Q: The target is a CSD domain-containing protein from Rhizoctonia solani.

Target sequence: MALKTGFVKWFNEVQGRGFITPDDGGSDVFVRHTSVVDRGPGRSALREGDRVSFEVSDTPKGPVATSVIKN

Starting minibinder: SIFEVEVEVDARGRSAEEVVREIDEKVLRLVEEQLRREGRPAGVEIADDSGLRALVARFVGESADFPAQMKVRVDGRERDVAVFVKLRQ

Co-folded model of the target and the binder:
Amino acid sequence: MALKTGFVKWFNEVQGRGFITPDDGGSDVFVRHTSVVDRGPGRSALREGDRVSFEVSDTPKGPVATSVIKN
Amino acid sequence: SIFEVEVEVDARGRSAEEVVREIDEKVLRLVEEQLRREGRPAGVEIADDSGLRALVARFVGESADFPAQMKVRVDGRERDVAVFVKLRQ
């Protein structure tokens, strides 16, 4: 399955969570810092406006981003 | 930028509709309080809580923590709210 692309709509660096807006016009996707590939130490893995590639996992609690790569 | 809020609601013996109403009220109060603290008091109203409604309806019979997205209207403009819900049974 091809990766999606998008940008980080916002990211809370203290809590390590935020949302990604997909380029394809789909619904915003929840992301936690633990889903970011090659993240540095701590929870500040992403910043608002970062361009990313990612996969989406549909869960009962909504779509969640996985395998997030900063471009 | 968006608003980020966390709410906890006791859902014991309550319908999904009652729980959503309480979450909406808490979100409005928290966003209004944040705007007041920033020196920008404004009226805030719910613009879209459909995503929240769907998740509450799904989980109202059990304890669950989940993120939801909502839209509020501030001074005529829609603004996004990330709501982190702690639903307790």
């Amino acid at each position: 399955m091809a990766l999606k692309t998008g940008f980080v709509k916002w990211f809370n660096e203290v809590q390590g969570r935020g949302f990604i807006t997909p380029d394809d016009g789909g619904s915003d996707v929840f992301v936690r810092h633990t889903s970011v590939v090659d993240r540095g130490p701590g929870r500040s893995a992403l910043r608002e406006g970062d361009r990313v590639s990612f996969e989406v996992s549909d869960t009962p609690k909504g779509p969640v981003a996985t395998s997030v790569i900063k471009n | 930028s968006i608003f980020e809020v966390e709410v906890e609601v006791d859902a014991r013996g309550r319908s999904a509709e009652e729980v959503v109403r309480e979450i909406d009220e808490k979100v409005l109060r928290l966003v209004e309080e944040q705007l007041r603290r920033e020196g920008r008091p404004a009226g805030v109203e719910i613009a879209d809580d459909s995503g929240l409604r769907a998740l509450v309806a799904r989980f109202v019979g059990e304890s669950a923590d989940f993120p939801a997205q909502m839209k509020v209207r501030v001074d005529g403009r829609e603004r996004d709210v990330a709501v982190f819900v702690k639903l307790r049974q």

All structures and outcomes here are computed predictions, untested by experiment.

How do R to W at position 58 and A to M at position 82 of the binder affect binding strength?

A: Predicted binding strength decreases, so the starting design remains the running best. Binder R58, in helix 2, rests against target P60, and binder A82, in strand 4, against target W10. The variant cannot be placed reliably on the target, and neither mutation can be blamed alone.

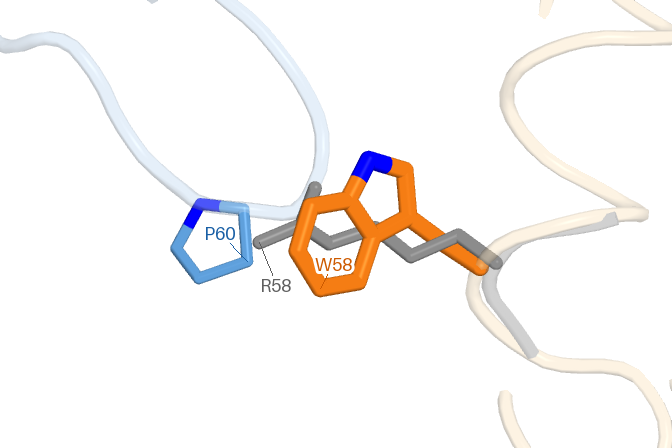
R to W at position 58, overlaid on the earlier pose near target P60, with the old side chain gray, the new one orange and target residues blue. Each close-up shows one of several predicted models, with close polar atoms joined by dashes; the text counts only contacts that most of the models share.

Q: How does the variant with F to N at position 59 compare with the running best?

A: It is predicted to bind more tightly and becomes the running best. In helix 2, F59 lies against target P60 and K61, whereas N59 hydrogen bonds to the P60 backbone. A small amide may suit this loop's exposed backbone, even though binder D65 loses its backbone hydrogen bond to target K61.

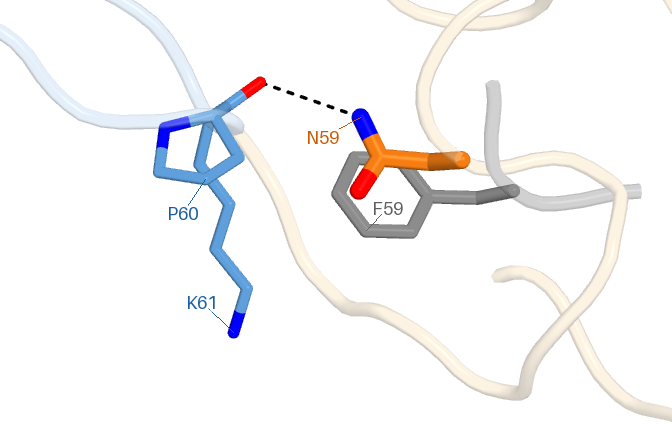
F to N at position 59, with target P60 and K61.

Q: Is A to R at position 68 worth pursuing?

A: No, it is predicted to bind worse. In strand 3, A68 only grazes target F19, and arginine adds just a faint contact with target S27. These contacts don't explain the loss.

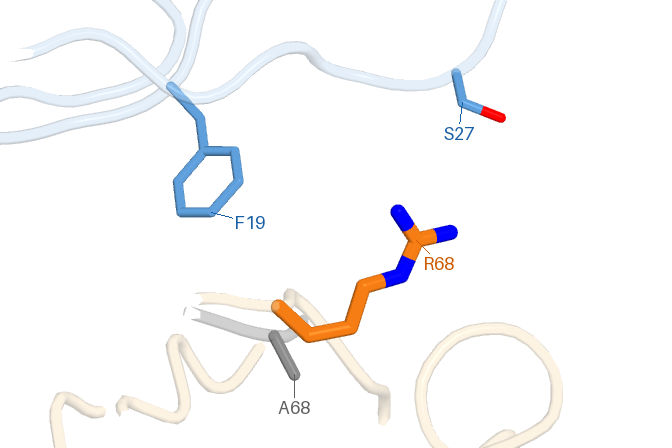
A to R at position 68, with target F19 and S27.

Q: What is the impact of A to L at position 82 with F to A at position 84?

A: Predicted binding strength drops sharply, and no reliable pose emerges. In strand 4, A82 meets target W10, while F84 nestles against target W10, R17 and F30. Losing that ring plausibly leaves a gap, though the bulkier leucine could also contribute.

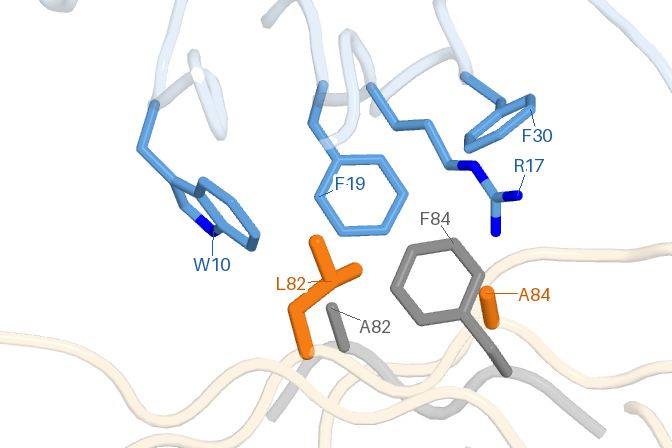
F to A at position 84 and A to L at position 82, with target W10, R17, F19 and F30.

Q: How does the variant with D to E at position 65 and A to T at position 68 compare?

A: It is modelled to bind more tightly, so both mutations join N59 in the running best. Before and after, these strand 3 positions only brush target K61 and F19, respectively. Binder D80 gains packing against target K9, but the cause of the improvement is unclear, and neither mutation earns sole credit.

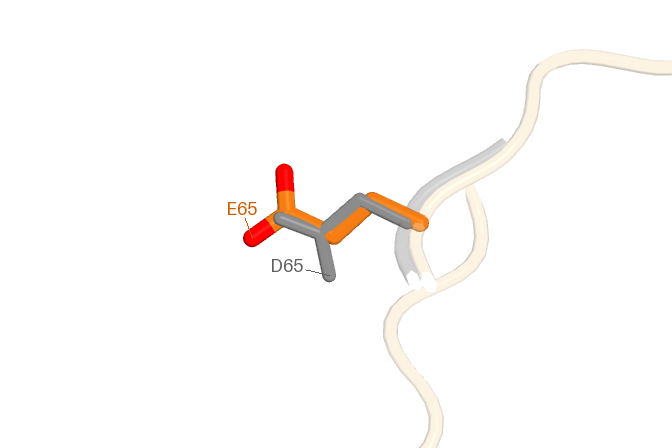
D to E at position 65, with no target residue close enough to draw.

Q: Is I to V at position 46 worth pursuing?

A: Not for binding; the prediction is about unchanged, so I46 stays. Neither side chain at this strand 2 position keeps contact with the target. Binder D80 stops packing against target K9, at no evident cost.

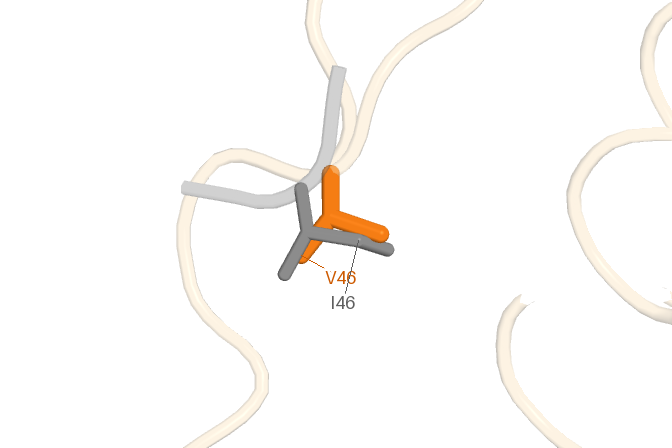
I to V at position 46, with no target residue close enough to draw.

Q: What does G to H at position 51 do to binding strength?

A: Predicted strength is essentially unaffected, so G51 stays. This helix 2 glycine has no lasting target contact, and histidine merely skims target S27, probably too lightly to matter.

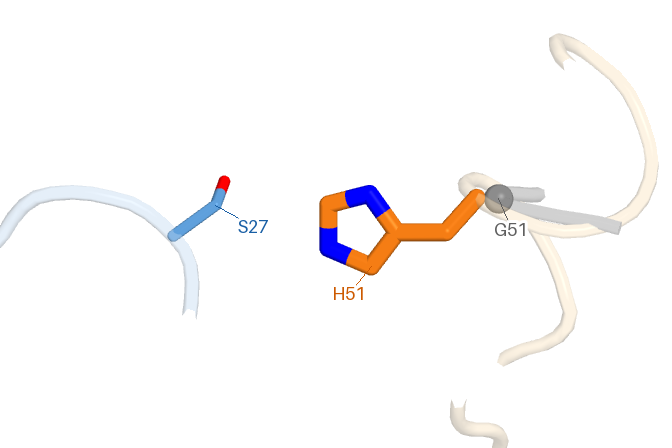
G to H at position 51, with target S27.

Q: How does the variant with E to Y at position 4 and P to W at position 67 bind?

A: Far more weakly than the running best, by prediction. In strand 1, E4 packs against target W10 and N12, hydrogen bonds to N12 and forms a salt bridge with target R17. Binder P67, in strand 3, sits against target F30. The mutations remove a charge and add bulk, but the resulting pose is uncertain and their effects can't be separated.

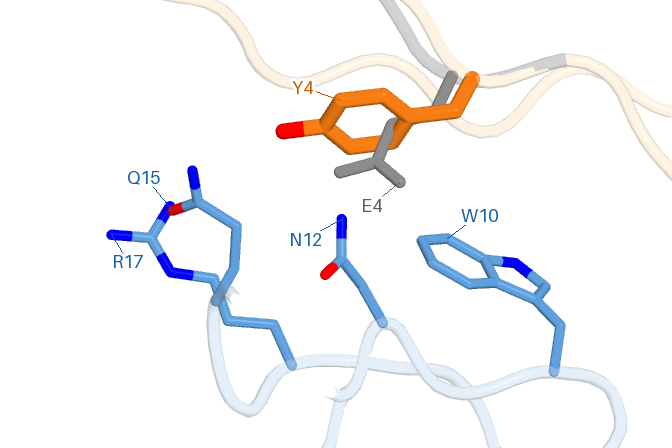
E to Y at position 4, with target W10, N12, Q15 and R17.

Q: Is E to D at position 4 worth pursuing?

A: No, it is predicted to bind far worse. D4 still touches target W10 and hydrogen bonds to target N12, but the N12 packing and the salt bridge to target R17 disappear. Binder F84 also loses its packing against target F30. Aspartate has the same charge but is one carbon shorter, suggesting that reach matters.

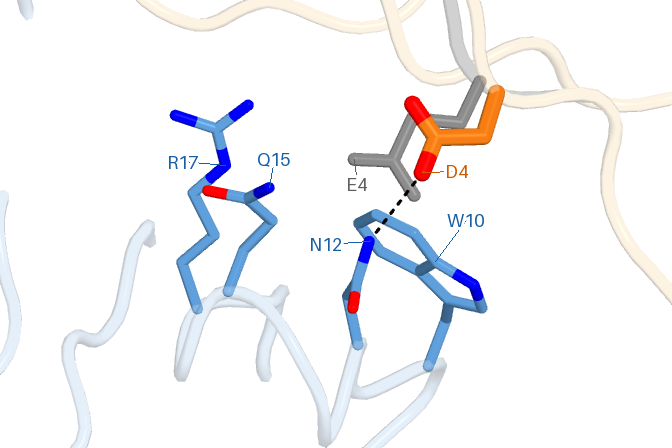
E to D at position 4, with target W10, N12, Q15 and R17.

Q: What is the impact of V to A at position 27?

A: Computed binding strength is about the same, and V27 stays. This helix 1 position has no consistent target contact with either side chain.

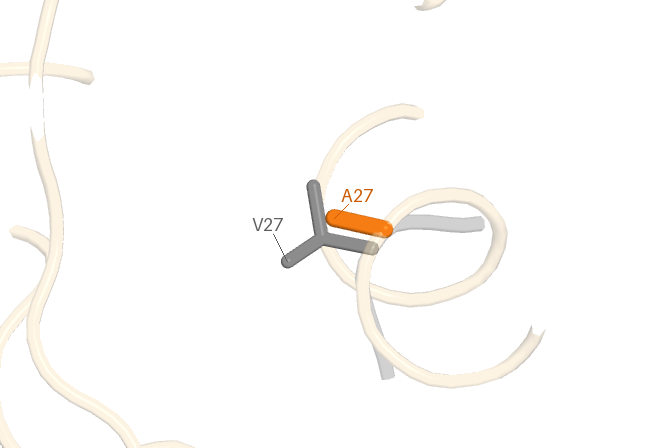
V to A at position 27, with no target residue close enough to draw.

Q: How does the variant with E to N at position 6 compare?

A: It is expected to bind much as the running best does, so E6 stays. This strand 1 position trades a salt bridge with target R17 for a hydrogen bond. A neutral polar partner seems sufficient, perhaps because binder E4 already pairs with that arginine.

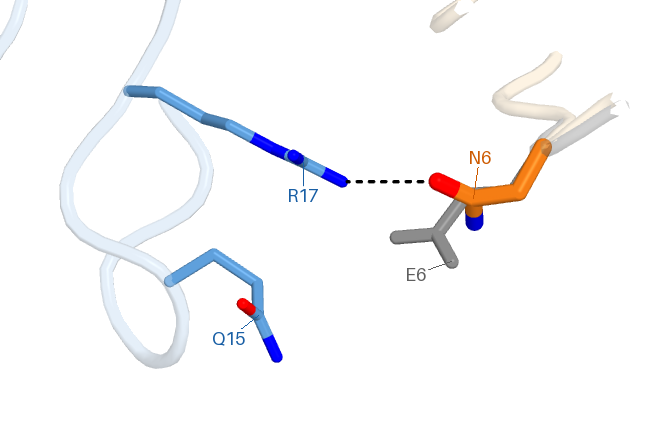
E to N at position 6, with target Q15 and R17.

Q: Is E to D at position 4 with Q to E at position 69 worth pursuing?

A: No, predicted binding is far worse. D4 again loses the bridge to target R17. In strand 3, Q69 hydrogen bonds to target W10 and D28 and lies against target F19. Glutamate keeps the F19 contact and forms a salt bridge with target K9, but loses those hydrogen bonds and puts negative charge beside D28. Since D4 alone causes a large loss, the effect of E69 is unclear.

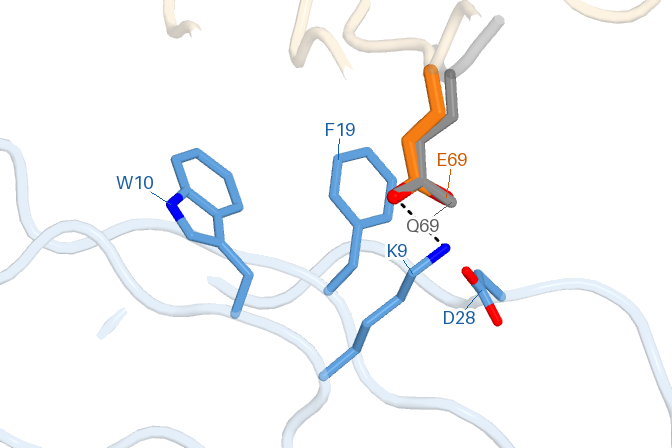
Q to E at position 69, with target K9, W10, F19 and D28.

Q: How does F to K at position 84 affect binding strength?

A: Predicted strength falls steeply, leaving no dependable pose. The phenylalanine ring fits against target W10, R17 and F30. Lysine lacks that flat, nonpolar face and would bring positive charge near R17, either of which could explain the loss.

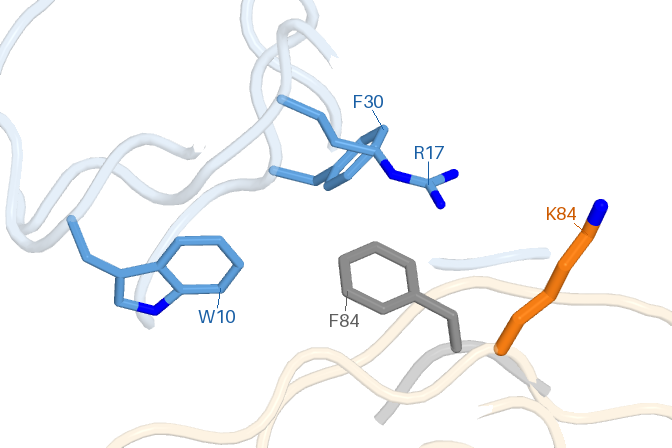
F to K at position 84, with target W10, R17 and F30.

Q: How does the variant with R to Y at position 58 compare?

A: It is predicted to bind more weakly. In the running best, R58 leans on target P60 and hydrogen bonds to the backbone of target T59. Tyrosine keeps only the packing, which suggests that arginine's long, flexible hydrogen bond donor is useful here.

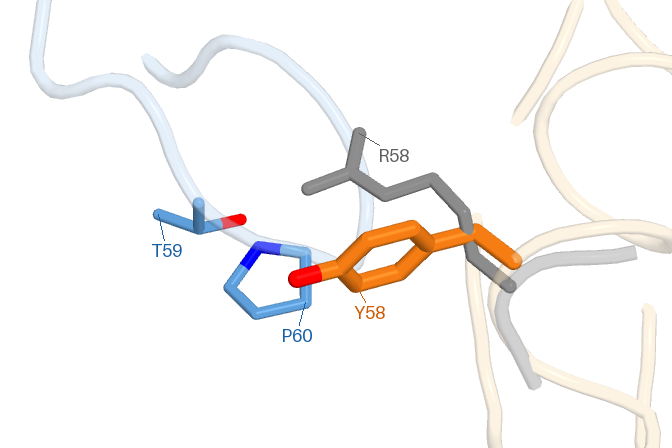
R to Y at position 58, with target T59 and P60.

Q: Is S to Y at position 1 worth pursuing?

A: No, modelled binding is worse. Neither residue at this loop end engages the target steadily. Binder D80 loses its packing against target K9, but that also happens without cost in the V46 variant, so the contacts offer no clear explanation.

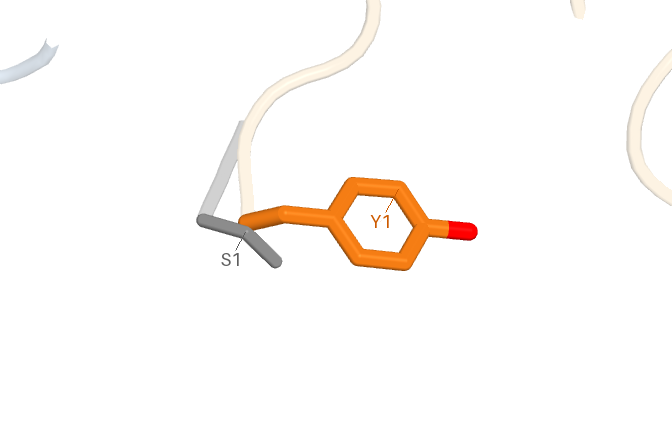
S to Y at position 1, with no target residue close enough to draw.

Q: What is the impact of E to M at position 4?

A: Predicted binding strength decreases greatly. Methionine preserves the packing against target W10 and N12, but offers neither the hydrogen bond to N12 nor the salt bridge to target R17. Binder D80 also stops packing against target K9. Taken with aspartate, this suggests position 4 needs both length and negative charge.

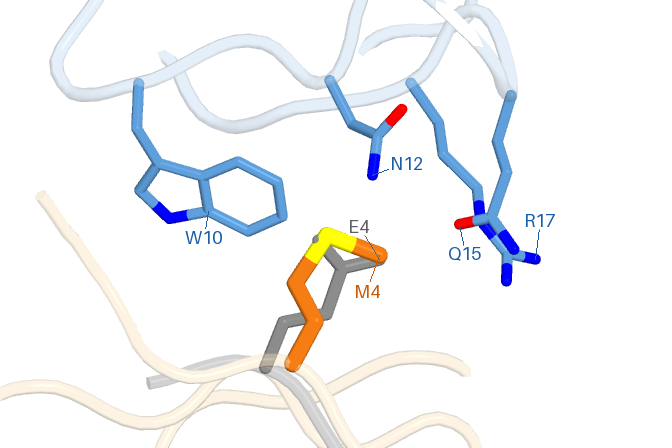
E to M at position 4, with target W10, N12, Q15 and R17.

Q: How does the variant with P to Q at position 67 and Q to K at position 69 compare?

A: It is predicted to bind far more weakly, and its placement is uncertain. Replacing proline may cost the nonpolar contact with target F30. Lysine may disrupt glutamine's hydrogen bonding to target W10 and D28, or repel target K9. Either mutation could be responsible.

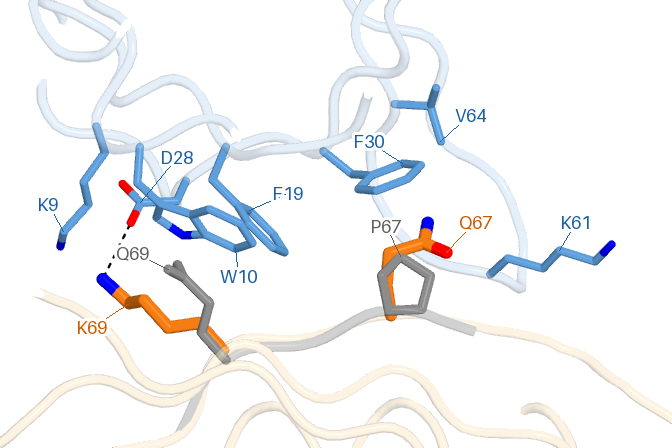
P to Q at position 67 and Q to K at position 69, with target residues including K9, W10, F19, D28 and F30.

Q: Is E to D at position 4 with N to T at position 59 worth pursuing?

A: No, it is expected to bind far worse. Binder D4 retains only its hydrogen bond to target N12, and the threonine loses asparagine's bond to the backbone of target P60. D4 could account for the drop by itself, so threonine's share is unknown.

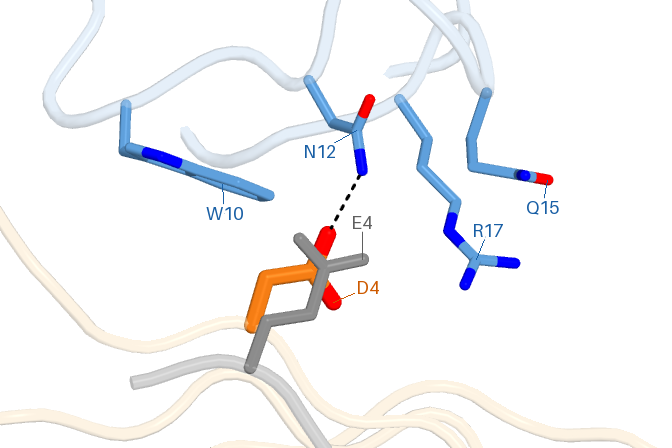
E to D at position 4, with target W10, N12, Q15 and R17.

Q: What does Q to M at position 69 do to binding strength?

A: Predicted strength increases greatly, making this the running best. Methionine gives up the hydrogen bonds to target W10 and D28 but stays against target F19, and binder A82 now packs against F19 too. A flexible, nonpolar side chain probably suits this aromatic surface better than an amide, which must shed water to be buried.

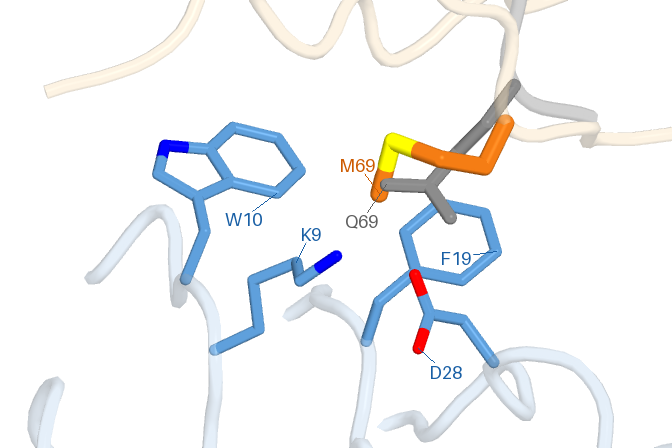
Q to M at position 69, with target K9, W10, F19 and D28.

Q: Which design is best overall?

A: The one carrying N59, E65, T68 and M69. It is predicted to bind far better than the start, with a confidently modelled interface.

Final sequence: SIFEVEVEVDARGRSAEEVVREIDEKVLRLVEEQLRREGRPAGVEIADDSGLRALVARNVGESAEFPTMMKVRVDGRERDVAVFVKLRQ

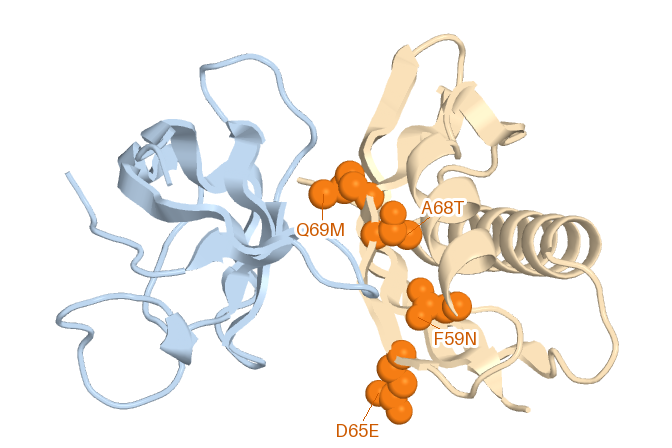
The final complex, with the target pale blue, the binder pale orange and side chains that differ from the start as orange spheres.

Q: What does this target want from a binder?

A: The predictions favor nonpolar cover for the target's aromatic W10, F19 and F30. On the binder, that means phenylalanine at 84 and methionine at 69, alongside I2, P67 and A82, whose individual contributions aren't isolated. They also favor glutamate at binder position 4, long enough to reach target R17 while bonding to target N12. Binder position 6 tolerates a neutral amide, and binder D80 pairs with target K9. Along the backbone of target T59 and P60, the preference is for hydrogen bond donors, supplied by binder R58 and N59.

The predictions argue against shortening or neutralizing binder E4, putting lysine in place of F84, or exchanging R58 for an aromatic ring. Paired mutations that replace P67 or enlarge A82 also fare poorly.